The target is small ribosomal subunit protein bS6 from Actinomycetota.

Target sequence: MRNYELVVIFDPTLEEEALEKELSKITSLIEKEKCIVSNVDKWGIRRLAYPIKKQESGYYVVIYFEGNKDIISELDRINKINDKILRHLIVKSDES

Starting binder: MKLSTDELFEVFAELAEEALNGADIEEVAERMKEIAEENGDPTARAMAAMFIAAIKDKYEELEEQ

This is the structural model for those sequences.
């Protein structure tokens, strides 16, 4: 398994309960596939570089995890079709 | 010397604005990578990657008209 970082920008109008539900879906999927969530870093509401779906800001979260190519493909697919996610990006971490 | 998450976000947001206003995309992306490397933490790297992806996506959209 390798270290990855999933950056997800959520709809900023989500209430806290809805945000936690969406975040839990992602972390549960990672753990269901026997991968490991290392850290969840909430950056909070921040402006976007440009508007997405008529939003000028978003709720930024970074999920640090250990995974494989299968979970990466699944995360990419699920997050792409989620209307509550404005943008996402999965990157491979380098070890320092 | 190490920038906080708030400081990093503002630095990268300013650079992204420069790219969207006509600055060389590849030069801006390289500068973001340099800042992340100097900061040396996972947060800086993830943030740089997100901003780099955002400006490159917008650049490709502009090329397609």
């Amino acid at each position: 398994m390798r270290n990855y970082e999933l950056v997800v920008i959520f709809d900023p109008t989500l209430e806290e309960e809805a945000l936690e539900k969406e975040l839990s879906k992602i972390t549960s999927l990672i753990e269901k596939e026997k991968c490991i969530v290392s850290n969840v870093d909430k950056w909070g509401i921040r402006r976007l570089a440009y508007p997405i779906k008529k939003q000028e800001s978003g709720y930024y979260v970074v999920i640090y995890f250990e995974g494989n190519k299968d979970i990466i493909s699944e995360l990419d697919r699920i997050n792409k079709i989620n209307d509550k996610i404005l943008r996402h990006l999965i990157v491979k971490s380098d070890e320092s | 010397m190490k920038l906080s998450t708030d400081e990093l976000f503002e630095v990268f947001a300013e650079l992204a604005e420069e790219a969207l206003n006509g600055a060389d995309i590849e030069e801006v992306a390289e500068r973001m990578k340099e800042i992340a490397e100097e900061n040396g933490d996972p947060t800086a790297r993830a943030m740089a990657a997100m901003f780099i992806a955002a400006i490159k996506d917008k650049y490709e959209e502009l090329e397609e008209q």

All structures and binding effects here are model predictions, not experimental findings.

## Trial 1: positions 6 and 10

D6W+E10Q is expected to reduce affinity sharply. In the starting binder's first helix, Asp6 forms a salt bridge with target Arg46, and Glu10 grazes target Arg47. The variant cannot be placed reliably on the target. Adding a bulky ring while removing two negative charges beside these arginines may be responsible, but the effects cannot be separated.

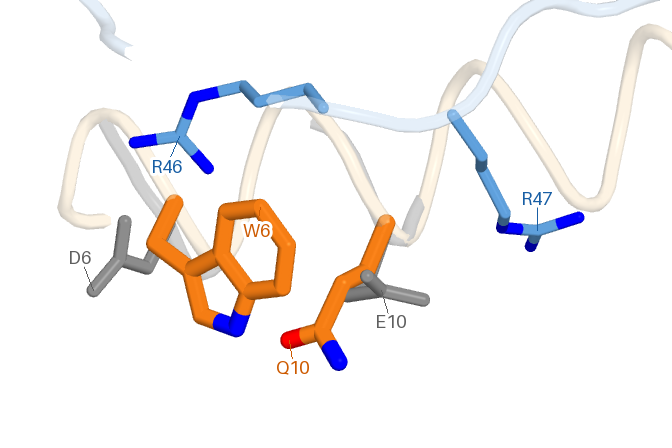
D6W+E10Q laid onto the earlier pose near target Arg46 and Arg47, with old side chains gray, new ones orange and target residues blue. Only one of the repeated predictions is pictured each time, with dashes for its possible hydrogen bonds; only those that persist from model to model count as bonds in the text.

## Trial 2: position 57

Computed binding goes down with D57V. Asp57, in the binder's third helix, pairs with target Arg87, whereas valine only brushes that arginine and Tyr50. The backbone hydrogen bond from binder Ala53 to Arg87 also disappears, suggesting that the carboxylate helps hold this stretch in place.

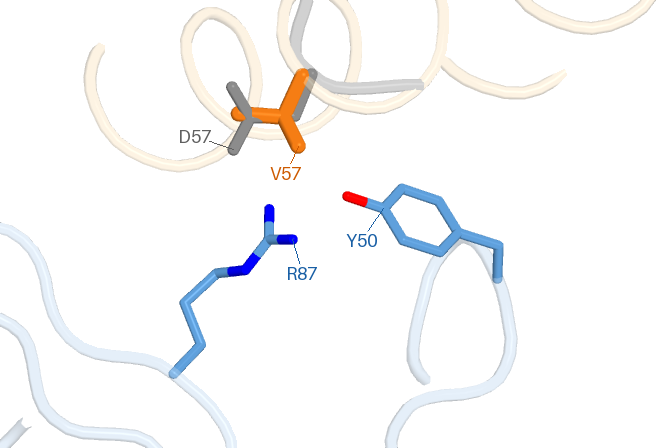
D57V with target Tyr50 and Arg87.

## Trial 3: positions 5, 10, 54 and 58

T5V+E10Q+A54Y+K58V is predicted to be strongly deleterious. Originally, binder Thr5 rests on target Trp43, Glu10 skims target Arg47, and Ala54 and Lys58 lie against target Tyr50. Tyrosine might crowd position 54, but with four mutations and no dependable pose, the cause remains open.

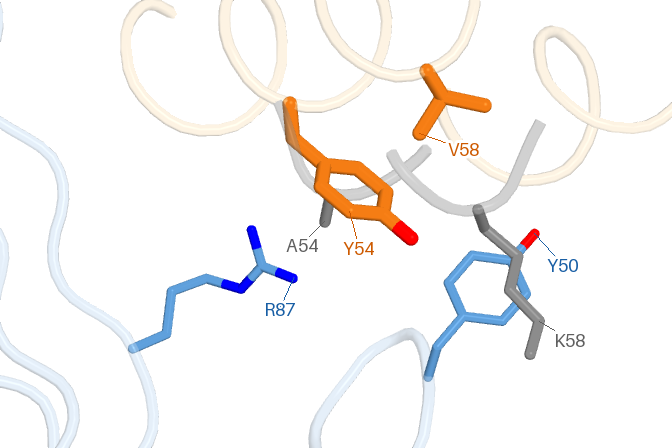
A54Y and K58V with target Tyr50 and Arg87.

## Trial 4: position 46

A46I is expected to enhance affinity. In helix 3, alanine reaches target Trp43 and Val62, and isoleucine extends the contact to Glu5 and Tyr64. The larger hydrophobic side chain probably fills spare room over the target's strands. Binder Met50 also gains contact with Trp43, although Ala54 stops packing against target Tyr50. This becomes the best design so far.

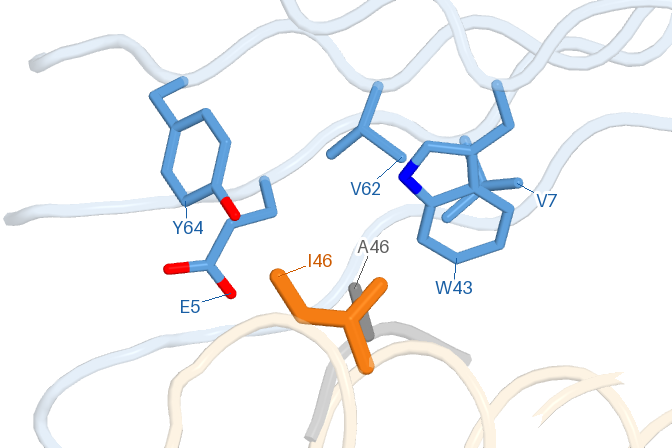
A46I with target Glu5, Val7, Trp43, Val62 and Tyr64.

## Trial 5: positions 10 and 45

With E10D+R45K, predicted affinity decreases. In the best design so far, Glu10 forms a salt bridge with target Arg47, and Arg45 forms one with target Glu5. Both are lost in the variant. The charges are unchanged, so shorter reach or different geometry is the likely problem, at either position or both.

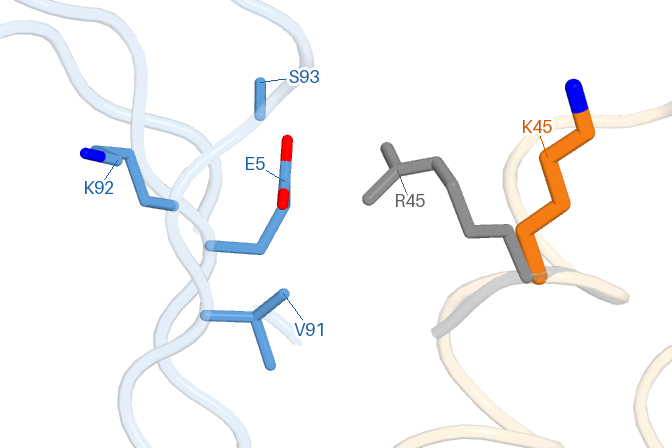
R45K with target Glu5, Val91, Lys92 and Ser93.

## Trial 6: position 16

A16S is predicted to be deleterious. Both alanine and serine at this helix 1 position make only glancing contact with target Ala49, so the contacts do not explain the loss. Serine's lower helix propensity is one possibility.

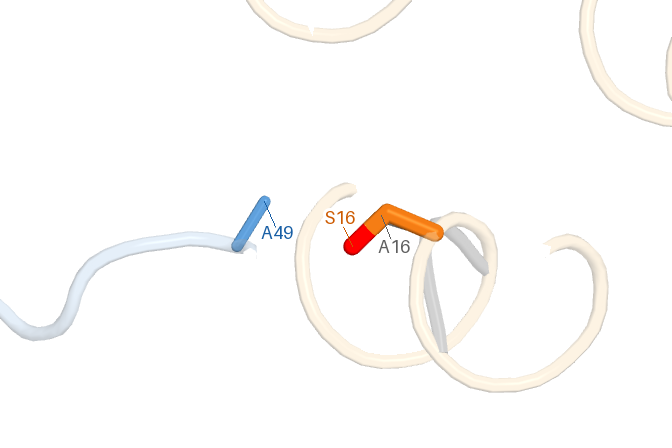
A16S with target Ala49.

## Trial 7: position 13

A13V leaves predicted affinity essentially unchanged. Alanine in helix 1 scarcely reaches target Arg47, while valine sits against both Arg47 and Ala49. Binder Ala54 regains its packing with target Tyr50, but Phe9 loses Arg47, so gains and losses may cancel. The mutation is not kept.

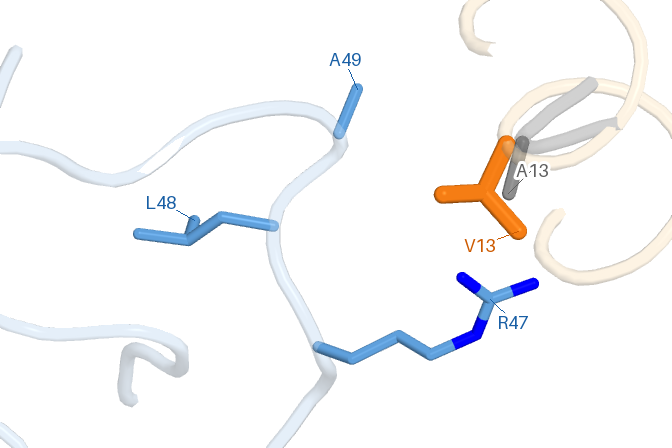
A13V with target Arg47, Leu48 and Ala49.

## Trial 8: positions 13 and 54

For A13R+A54L, computed binding goes up. Leu54 retains the backbone hydrogen bond to target Tyr50 and adds side-chain packing against Tyr50 and Arg87. Binder Met50 trades target Trp43 for Ile9, His88 and Leu89.

Binder Arg13 lies along target Arg47 and Ala49, bringing two positive charges close together, and Arg47 loses its contacts with binder Phe9 and Glu10. The added packing plausibly outweighs these costs, though neither mutation can be credited alone. Both carry forward.

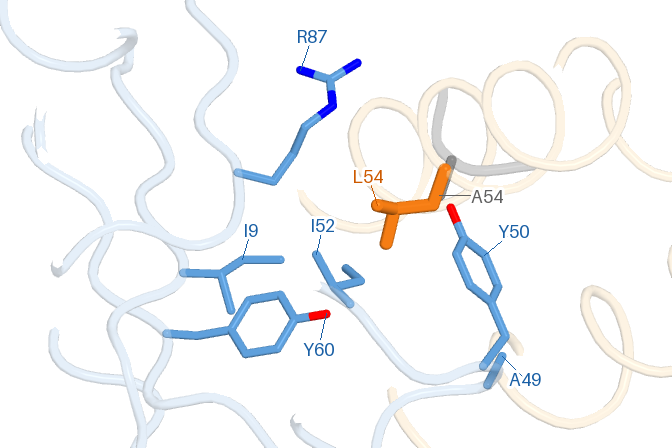
A54L with target Ile9, Ala49, Tyr50, Ile52, Tyr60 and Arg87.

## Trial 9: positions 9, 13, 43 and 58

Predicted affinity decreases steeply with F9W+R13Q+T43N+K58E. Binder Trp9, Gln13 and Asn43 all gain hydrogen bonds, to the target's Arg47 backbone, Leu48 backbone, and Asp41 and Tyr64, respectively. However, Glu58 loses lysine's contact with target Tyr50, Gln13 no longer packs against Arg47, and binder Met50 exchanges target His88 and Leu89 for Tyr60. New hydrogen bonds must pay for displacing water, and may not compensate for lost packing. The best design so far stands.

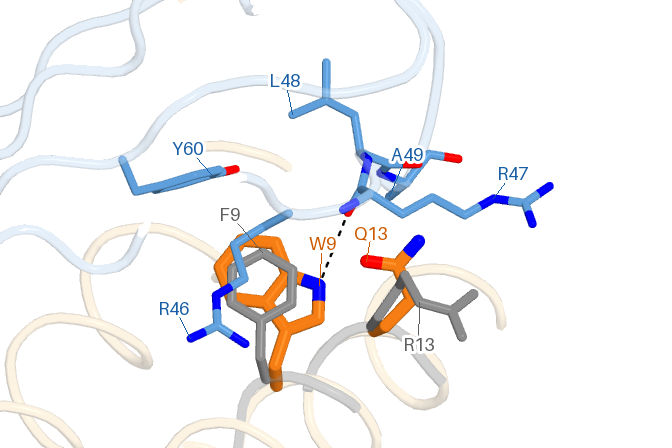
F9W and R13Q with target Arg46, Arg47, Leu48, Ala49 and Tyr60.

## Trial 10: positions 17, 29, 53 and 58

E17N+A29V+A53S+K58R is predicted to be neutral. Binder position 17 stays peripheral, and position 29, in helix 2, makes no lasting target contact. Ser53 and Arg58 preserve the contacts with target Leu89 and Tyr50, respectively. A new salt bridge between binder Glu61 and target Arg87 brings no net computed gain, and the set is dropped.

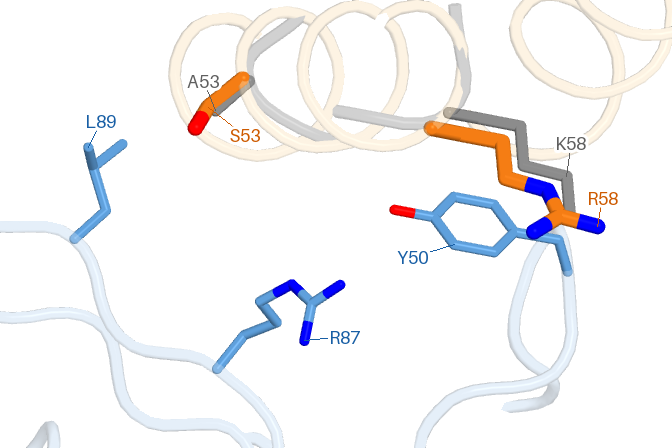
A53S and K58R with target Tyr50, Arg87 and Leu89.

## Trial 11: positions 20 and 53

L20E+A53L is expected to reduce affinity greatly. Binder Leu20 covers target Ala49 and Tyr50, while glutamate keeps only Tyr50. Leu53 touches target Leu89 as alanine does, and binder Ile46 loses target Trp43. Putting a charge against a largely nonpolar loop is a plausible cause, although the two mutations are not tested separately.

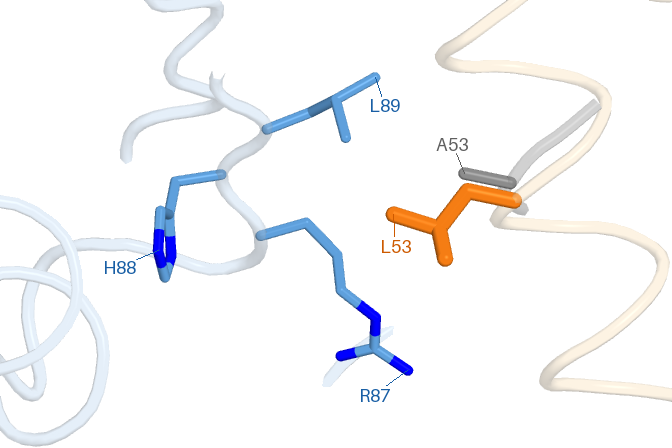
A53L with target Arg87, His88 and Leu89.

## Trial 12: positions 5, 13, 17 and 20

Computed binding goes down markedly with T5S+R13M+E17R+L20Y, all in helix 1. Ser5 gives up threonine's contact with target Trp43, Tyr20 loses target Ala49, and Arg17 remains marginal. Met13 removes the like-charge pairing and lies along target Arg47, Leu48 and Ala49, and binder Glu10 recovers its salt bridge. Those gains may be outweighed by disturbed packing, since binder Ile46 also loses Trp43 and Met50 shifts away from target Ile9 and His88.

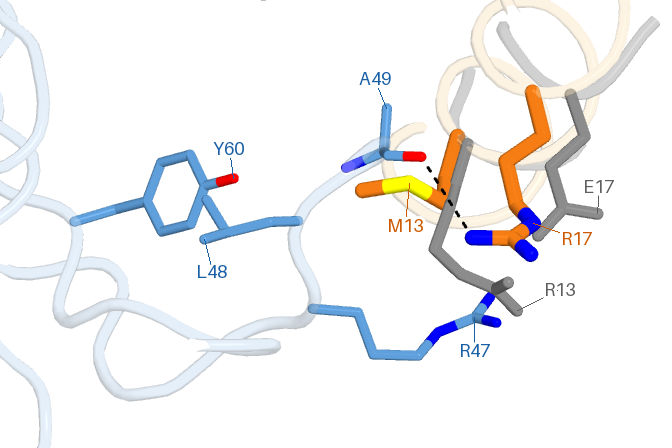
R13M and E17R with target Arg47, Leu48, Ala49 and Tyr60.

## Trial 13: positions 5, 6, 47 and 58

T5L+D6S+M47A+K58R is predicted to be beneficial. Leu5 spans target Trp43 and Arg46, where threonine meets only Trp43. Ser6 replaces the salt bridge to Arg46 with a hydrogen bond, so a charge is apparently not essential there. Binder Ala47 still touches Trp43, and Arg58 stays on target Tyr50.

Binder Phe9 now reaches Trp43 too, Phe51 meets target Ala49, and Glu61 pairs with target Arg87. A better fit around Trp43 may explain the gain, though individual contributions are unresolved. All four mutations join the best design so far.

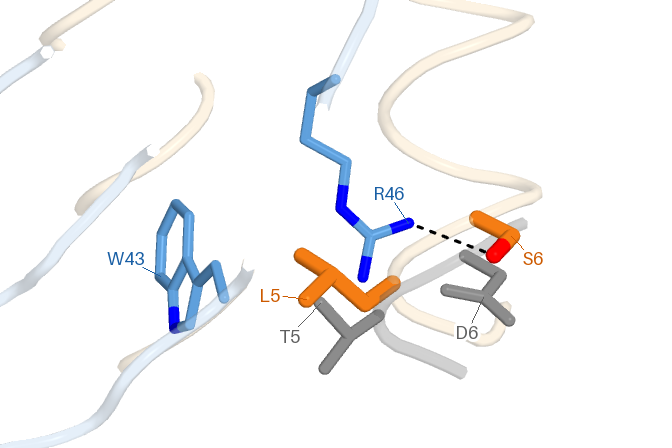
T5L and D6S with target Trp43 and Arg46.

## Trial 14: position 53

A53F has little effect on computed binding. Like alanine, phenylalanine rests on target Leu89, and it finds no additional partner. Binder Met50 regains target His88 while Phe51 loses target Ala49. The site seems to accommodate a ring without rewarding it, and alanine stays.

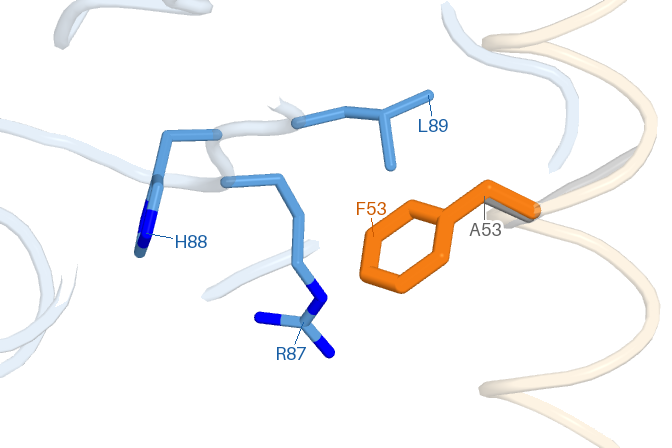
A53F with target Arg87, His88 and Leu89.

## Trial 15: position 5

Predicted affinity decreases with L5A. Alanine loses target Trp43 and hardly reaches Arg46, both of which leucine covers. This single mutation supports a role for leucine's hydrophobic bulk, and Leu5 is retained.

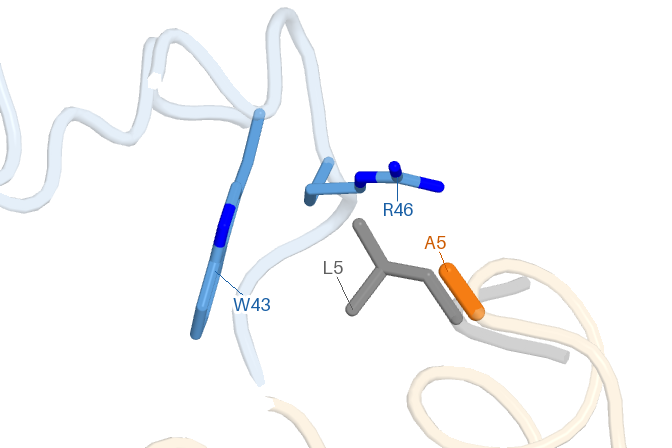
L5A with target Trp43 and Arg46.

## Trial 16: positions 17 and 53

E17N+A53F is predicted to be neutral. Neither glutamate nor asparagine at binder position 17 engages the target consistently. Phe53 again keeps alanine's contact with target Leu89, and binder Met50 picks up target His88. With no clear gain, neither mutation is adopted.

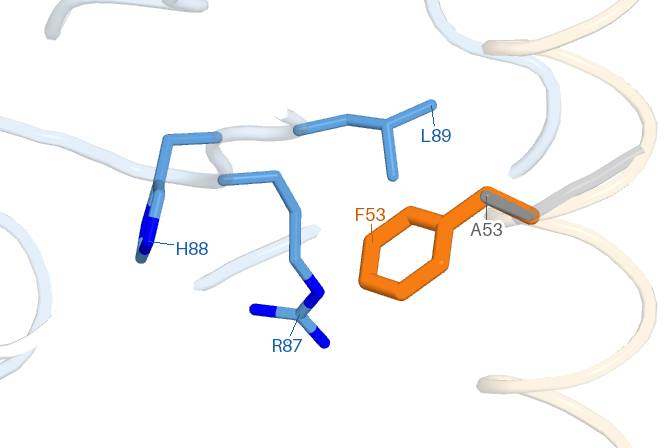
A53F in the double mutant, with target Arg87, His88 and Leu89.

## What the predictions favor

The best design overall comes from trial 13 and carries T5L+D6S+A13R+A46I+M47A+A54L+K58R. Its interface is modelled with confidence, and its predicted affinity is far higher than that of the starting binder.

Final binder: MKLSLSELFEVFRELAEEALNGADIEEVAERMKEIAEENGDPTARIAAAMFIALIKDRYEELEEQ

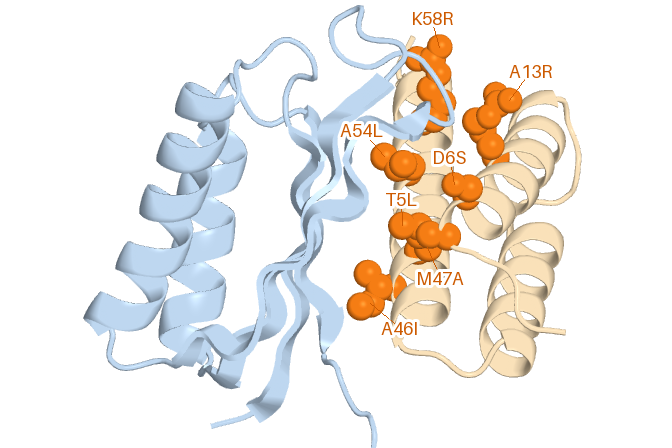
The final complex, with the target pale blue, the binder pale orange and side chains that differ from the start as orange spheres.

The predictions favor hydrophobic coverage of the target's strands around Trp43. Binder Ile46 and Leu5 have the clearest support, since each is predicted to beat alanine in a single-mutation comparison. Phe9 adds to this patch, and Met50 covers target Val7, Ile9 and Leu89. At the target's Ala49 and Tyr50 loop, the favored design uses nonpolar Leu20, Phe51 and Leu54, plus the long side chain of Arg58.

Around that packing, the predictions favor an acidic residue at binder position 57 for target Arg87 and, less certainly, arginine at 45 for target Glu5. Position 6 can meet target Arg46 with a small polar side chain, while 17 and 53 tolerate some variation.

Avoid shrinking Leu5, making position 57 hydrophobic or putting serine at 16. Combinations that place large aromatics at 6 or 54, or replace Leu20, also fare poorly in the predictions, although those mutations are never tested alone.